Side-chain changes in a nanobody designed against ribonuclease P protein component 1

The target was ribonuclease P protein component 1 from a Euryarchaeota archaeon.

Target sequence: MSDIINLPWLSHEISITDSSDPGLIGISGKVINETRRTIEVRTRSSEIIIPKDIVTFTINSEREIVGSSVTQRPEDRIGRRYH

Starting nanobody, numbered sequentially along the chain: QVQLQESGGGLVAAGGSLRLSCAASGNISNILFEGWYRQAPGKERELVASITFGGRTNYADSVKGRFTISRDNAKNTVYLAMASLKPEDTAVYYCAAVLFSGRAYIVNDVDQIDYWGQGTQVTVSS

Backbone model:
Amino acid sequence: MSDIINLPWLSHEISITDSSDPGLIGISGKVINETRRTIEVRTRSSEIIIPKDIVTFTINSEREIVGSSVTQRPEDRIGRRYH
Amino acid sequence: QVQLQESGGGLVAAGGSLRLSCAASGNISNILFEGWYRQAPGKERELVASITFGGRTNYADSVKGRFTISRDNAKNTVYLAMASLKPEDTAVYYCAAVLFSGRAYIVNDVDQIDYWGQGTQVTVSS
């Protein structure tokens, strides 16, 4: 029942696996902040603010997360159970 | 339509302090990112400090430890506290803003700035 979608993402590795912006596909780095609608990522060369609703991604190479399904504040996502 | 108005510039002796303010007005509900840039005569505009809506800050190496950016959301105002000022800090300082538009943004990329203020002069005398 423990699911990456309900766990904190801060400081963990994110990888973009699909996006409406093809330049984002394959981007990876550390999550350095999260808001309701964005994830901030530190890559090797820059810090990028990525809208959740344009990407599909993984955290720590776990299952893919559709970003449009997680457009809530982290405190509202973490610890919730989905049935 | 966002308007940015800088204030707080002036002449100060080396080692002194100033606090710049940038008041935002207009359609400000979608501001994602704000920052301070500076431009000395004959030089390109360069990042000084930035702050995202989420509160993450970034600083140019030349100002780390001396300058502090902060935001007062109730006043829609971003501040740049400048301490230990040096003659090489002399420049026109510009407030900048990026709006949320559903695209990724590279933090501190000057080419992605949506709005600029008119600038405020800071002059540090030796």

All structures and outcomes were computed, so statements about binding describe predicted interface quality and rest on no experiment.

The first variant put tryptophan in place of Gly102, a CDR3 residue that only grazed the target's Pro51 and Ile54. It underperformed the starting design in silico. No reliable pose emerged, possibly because the large ring did not fit there.

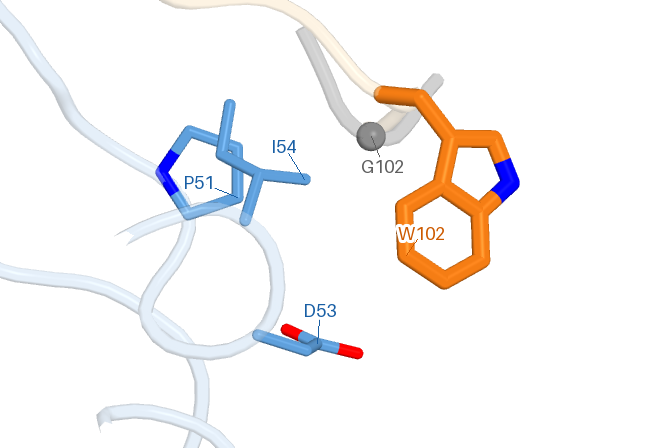
Tryptophan in place of Gly102 near target Pro51, Asp53 and Ile54, with the old residue gray, the new one orange and the target's residues blue. These views use one predicted model apiece and draw its polar contacts as dashes; the text follows the consensus of the predictions, so the two can differ.

The next variant combined aspartate in place of Gly102 with glycine in place of Ala104, which had rested against target Leu24 and Ile50. It was predicted to bind better, and both changes were kept. Asp102 lay against target Ile54, despite the like charge of target Asp53 nearby, and the Gly104 backbone hydrogen-bonded to target Asp21. That bond may have outweighed the lost packing, although neither change was tested alone.

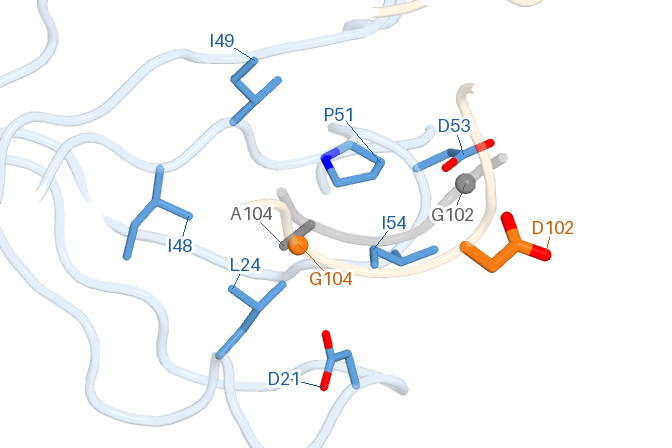
Aspartate in place of Gly102 and glycine in place of Ala104, with target Asp21, Leu24, Asp53 and Ile54.

In CDR2, glutamate was tried in place of Arg56, which lay along target Ile32 and Asn33 and formed salt bridges with target Glu40 and Glu47. By the model, this variant was far less likely to bind than the best design so far. It could not be placed with confidence, probably because a negative charge now faced an acidic patch.

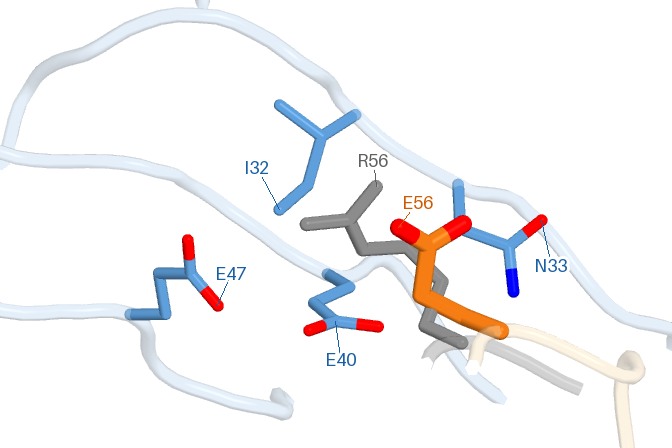
Glutamate in place of Arg56, with target Ile32, Asn33, Glu40 and Glu47.

Glutamine in place of Leu32 in CDR1 came together with leucine in place of Ile106 in CDR3. Leu32 had packed against target Ile49, while Ile106 skirted target Ser46, Glu47 and Ile48. The pair was greatly inferior by the score. With no dependable pose, the cause stayed uncertain, though a polar amide would be expected to suit the target's isoleucine poorly.

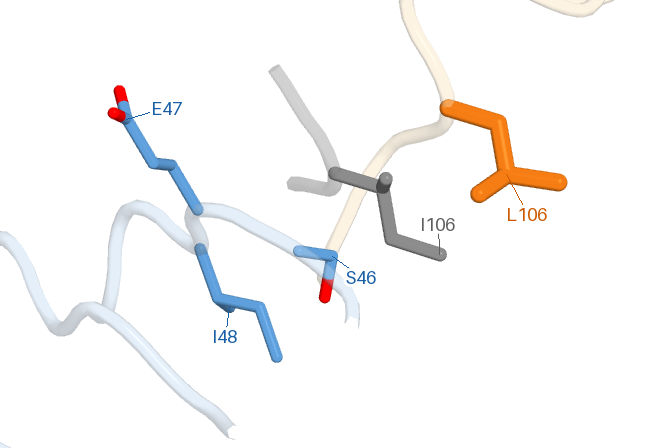
Leucine in place of Ile106, overlaid on the earlier design's pose beside target Ser46, Glu47 and Ile48.

Another variant had isoleucine in place of Phe100 and phenylalanine in place of Tyr105, both in CDR3. Phe100 had covered target Arg37, Thr38 and Pro51, and Tyr105 had shared a backbone hydrogen bond with target Ile49. This design outperformed the best so far in silico and replaced it. Ile100 still met target Arg37 and Pro51, while Phe105 kept the backbone bond and added packing against Ile49. The binder's Asp102 no longer packed against target Ile54 or sat close to Asp53. Added nonpolar contact and reduced repulsion could both have helped.

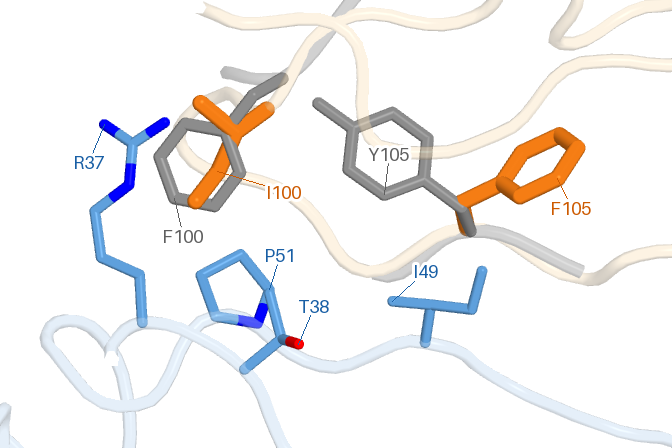
Isoleucine in place of Phe100 and phenylalanine in place of Tyr105, with target Arg37, Thr38, Ile49 and Pro51.

Tyrosine in place of Leu32, the neighbor of target Ile49, was paired with histidine in place of Ser101, which brushed target Pro51. Predicted binding was much worse. His101 remained peripheral and Tyr32 reached target Thr38 as well as Ile49, but in CDR2, Thr52 lost its packing against Ile49 and Gly54 its backbone bond to target Asn33. The larger ring may have pushed that loop aside.

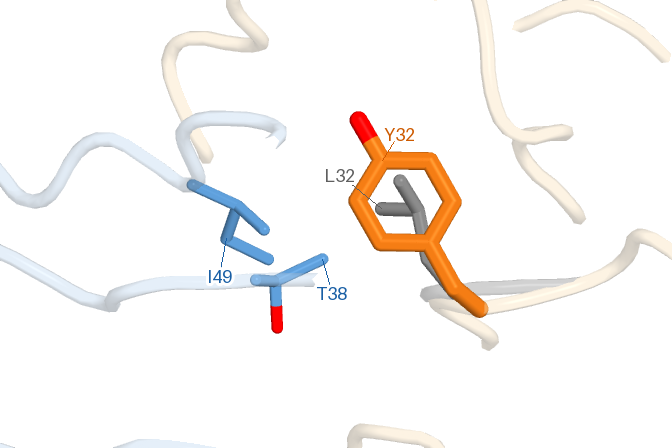
Tyrosine in place of Leu32, with target Thr38 and Ile49.

Asparagine was then put in place of Ser101, at the edge of target Pro51, and leucine in place of Phe105, which leaned on target Ile49. The variant underperformed by a wide margin in silico. Asn101 made little contact, and Leu105 retained the backbone bond without the packing, although the binder's Leu32 gained contact with target Thr38. Loss of the aromatic ring was a plausible cause, but it was not isolated.

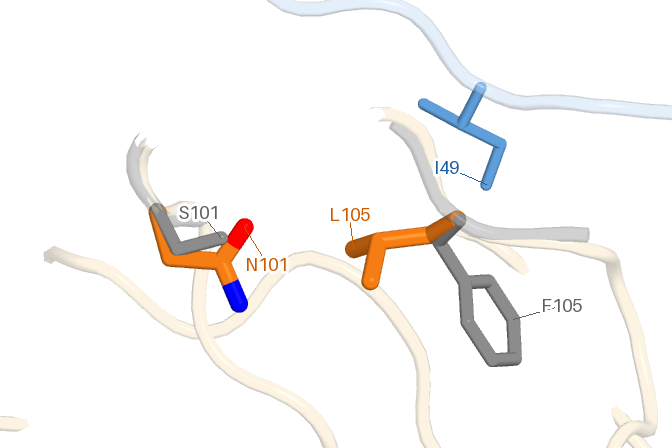
Asparagine in place of Ser101 and leucine in place of Phe105, with target Ile49.

The following variant carried leucine in place of Gly55, in light contact with target Asn33, and valine in place of Gly104, whose backbone bonded to target Asp21. The model judged it far less likely to bind and gave no trustworthy pose. Glycine allows backbone shapes that other residues resist, so either loop might have been distorted.

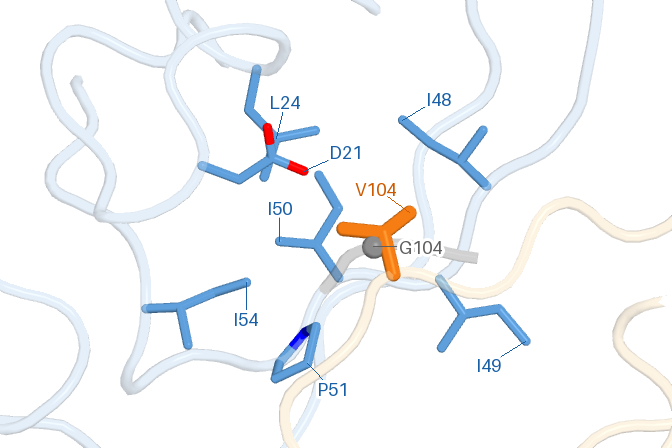
Valine in place of Gly104, with target Asp21, Leu24, Ile48 and Ile50.

Serine in place of Gly54 and phenylalanine in place of Gly104 altered residues whose backbones bonded to target Asn33 and Asp21, respectively. The result was inferior by the score. Ser54 hydrogen-bonded to target Asn33 and Glu40, and Phe104 kept its backbone bond while spreading over target Asp21, Gly23, Leu24, Ile48 and Ile50. However, the binder's Arg56 lost its packing against Asn33, suggesting that a disturbance in CDR2 cost more than the new contacts returned.

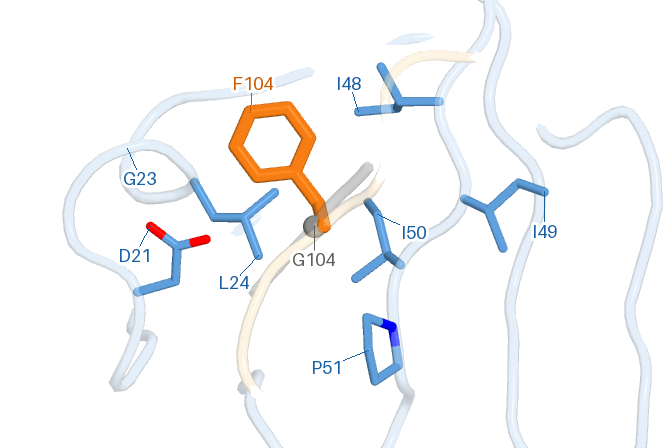
Phenylalanine in place of Gly104, with target Asp21, Gly23, Leu24, Ile48 and Ile50.

Isoleucine was tested in place of Asp102, which by then only skimmed target Ser20, Asp21 and Ile54. It was predicted to bind worse. Ile102 made the same faint contacts, which left the difference unexplained.

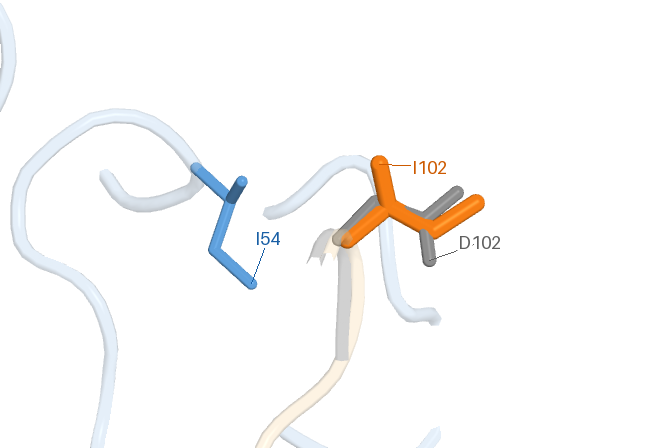
Isoleucine in place of Asp102, with target Ile54.

Aspartate in place of Ser29 changed a CDR1 residue on the fringe of target Arg37. This variant was about level with the best design so far by the score, and was not kept. Asp29 found no lasting partner, so the nearby positive charge apparently offered it little.

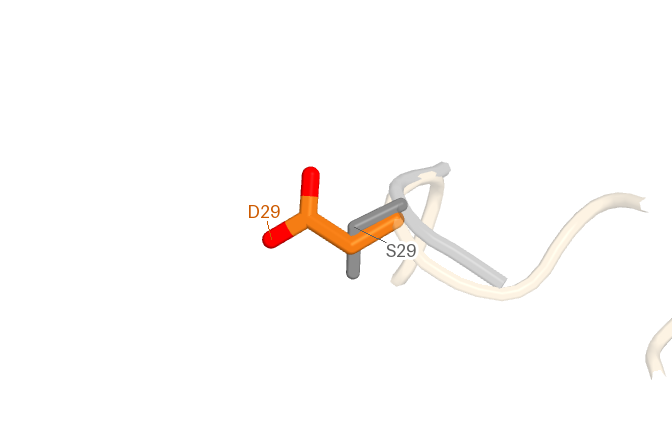
Aspartate in place of Ser29, with no target residue near enough to be drawn.

Glutamate in place of the same Ser29 was combined with tyrosine in place of Thr52, which hydrogen-bonded to target Glu40 and packed against both Glu40 and Ile49. The combination was much less likely to bind, by the model. Glu29 hardly engaged target Arg37. Tyr52 preserved the packing but lost the hydrogen bond, and the binder's Gly54 lost its bond to target Asn33. Tyrosine probably held its hydroxyl too far out to stand in for threonine's.

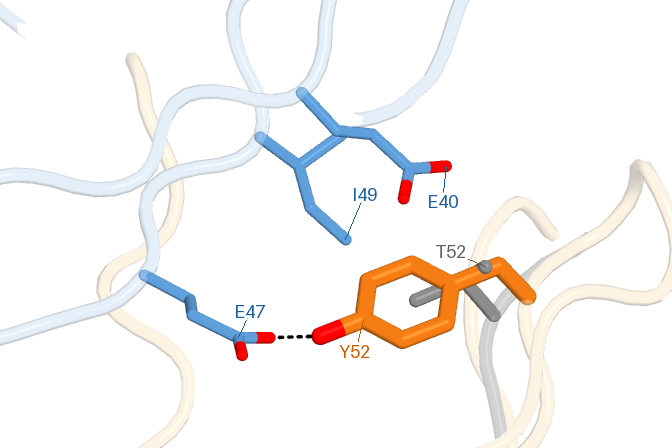
Tyrosine in place of Thr52, with target Glu40, Glu47 and Ile49.

Next came lysine in place of Asn58, then hydrogen-bonded to target Glu47, and tyrosine in place of Phe105, the partner of target Ile49. This variant underperformed in silico. Tyr105 maintained both the backbone bond and the packing, whereas Lys58 scarcely reached Glu47 despite its opposite charge. The lost hydrogen bond was the more visible explanation, though the tyrosine hydroxyl might also have mattered.

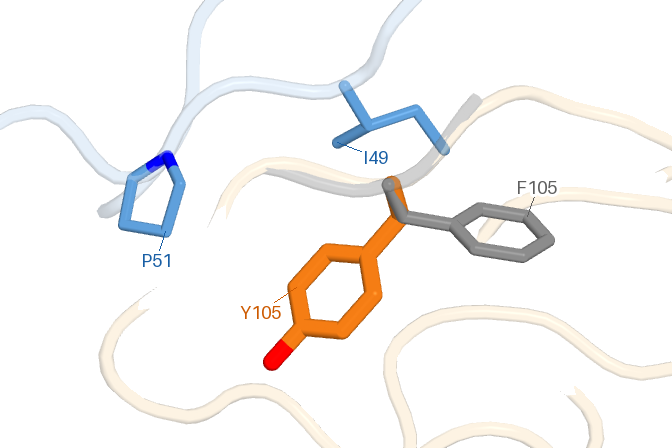
Tyrosine in place of Phe105, with target Ile49 and Pro51.

Lysine was introduced in place of Arg56, which in this design lay against target Ile32 and Asn33, near the like charge of target Arg42, and formed a salt bridge with target Glu47. Binding was predicted to be far worse. Lys56 kept the packing but lost the salt bridge, and the binder's Thr52 lost its hold on target Glu40 and Ile49. Positive charge alone thus seemed insufficient without arginine's reach and its broad hydrogen-bonding group.

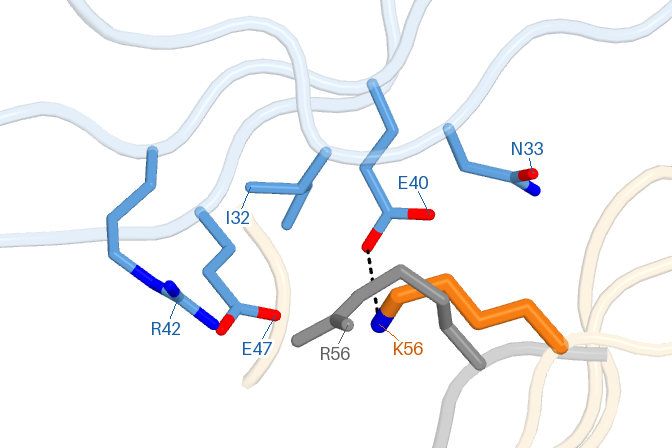
Lysine in place of Arg56, with target Ile32, Asn33, Glu40, Arg42 and Glu47.

Methionine in place of Gly104 revisited the residue bonded through its backbone to target Asp21. By the model, the variant was about as likely to bind as the best design so far, and glycine stayed. Met104 held the bond and met target Leu24 and Ile48, and the binder's Val107 also reached Ile48. Covering this nonpolar patch appeared to bring no net benefit.

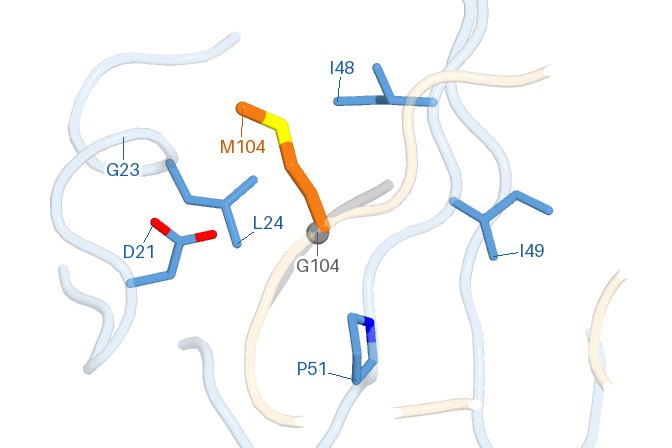
Methionine in place of Gly104, with target Asp21, Leu24 and Ile48.

Valine was tried in place of Phe53, a CDR2 residue in glancing contact with target Thr35. The variant was superior by the score and became the best design so far. Val53 touched target Thr35, Thr38 and Glu40 only lightly, so its contacts did not readily explain the gain. A smaller side chain may have let the loop settle more easily.

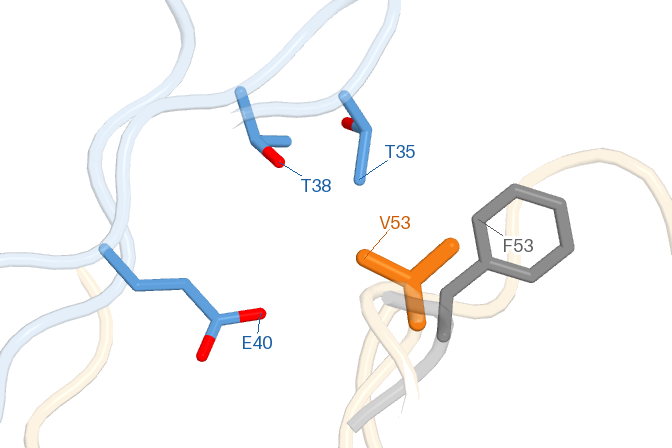
Valine in place of Phe53, with target Thr35, Thr38 and Glu40.

Aspartate in place of Asn58, which now had no consistent target contact, accompanied tryptophan in place of Ile100, which sat against target Arg37 and Pro51. The pair underperformed heavily in silico. Trp100 added contact with target Thr38, and the binder's Phe33 reached target Ile49, but Asp58 lay close to the negative charge of target Glu47. Either that repulsion or the bulk of tryptophan could have been responsible.

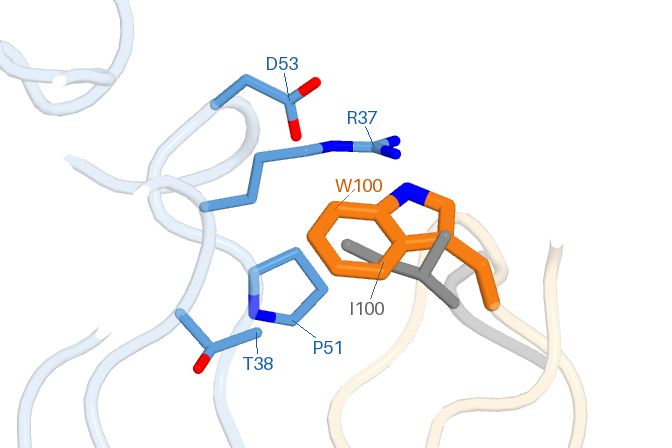
Tryptophan in place of Ile100, with target Arg37, Thr38, Pro51 and Asp53.

Tyrosine was put in place of Gly104, still bonded to target Asp21. Predicted binding was essentially unchanged, and the change was not adopted. Tyr104 retained the backbone bond and lay across target Asp21, Gly23, Leu24, Ile48 and Ile50, while the binder's Val107 gained contact with Ile48. As with methionine, the extra packing seemed dispensable.

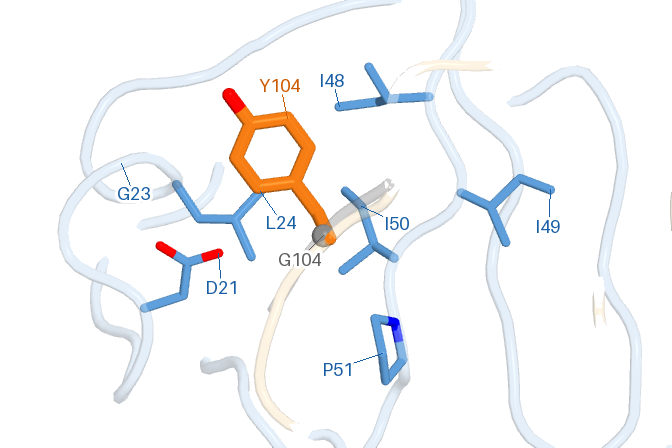
Tyrosine in place of Gly104, with target Asp21, Gly23, Leu24, Ile48 and Ile50.

The best design overall differed from the start by Val53, Ile100, Asp102, Gly104 and Phe105. It had a confidently modelled interface and was predicted to bind far better than the starting nanobody.

Final sequence: QVQLQESGGGLVAAGGSLRLSCAASGNISNILFEGWYRQAPGKERELVASITVGGRTNYADSVKGRFTISRDNAKNTVYLAMASLKPEDTAVYYCAAVLISDRGFIVNDVDQIDYWGQGTQVTVSS

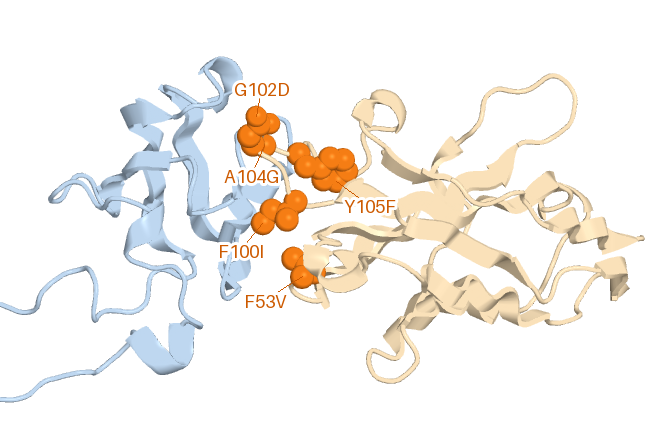
The final complex, with the target pale blue, the binder pale orange and the side chains that differ from the start as orange spheres.

The predictions favored a binder whose CDR2 complemented the target's acidic Glu40 and Glu47. Arginine at position 56 bridged both, threonine at 52 hydrogen-bonded to Glu40, and the backbone of glycine at 54 bonded to target Asn33 and Glu40, with valine preferred to phenylalanine at 53. In CDR3, the backbones of Phe105 and Val107 paired with the target's strand at Ile49 and Glu47, and their nonpolar side chains joined the binder's Leu32 around Ile49. Isoleucine at 100, against target Arg37 and Pro51, was favored together with phenylalanine at 105. Position 104 bonded to target Asp21 through its backbone and accepted glycine, methionine or tyrosine about equally.

The predictions argued against replacing the binder's Arg56, even with lysine, and against tryptophan or isoleucine at 102. Less certainly, because the evidence came from paired changes, they disfavored polar or bulky residues at 32, larger residues at 52, 54 and 55, either charge at 58, and loss of the ring at 105. Preserving the hydrogen bonds and salt bridges around a compact nonpolar core appeared to matter more than enlarging the area of contact.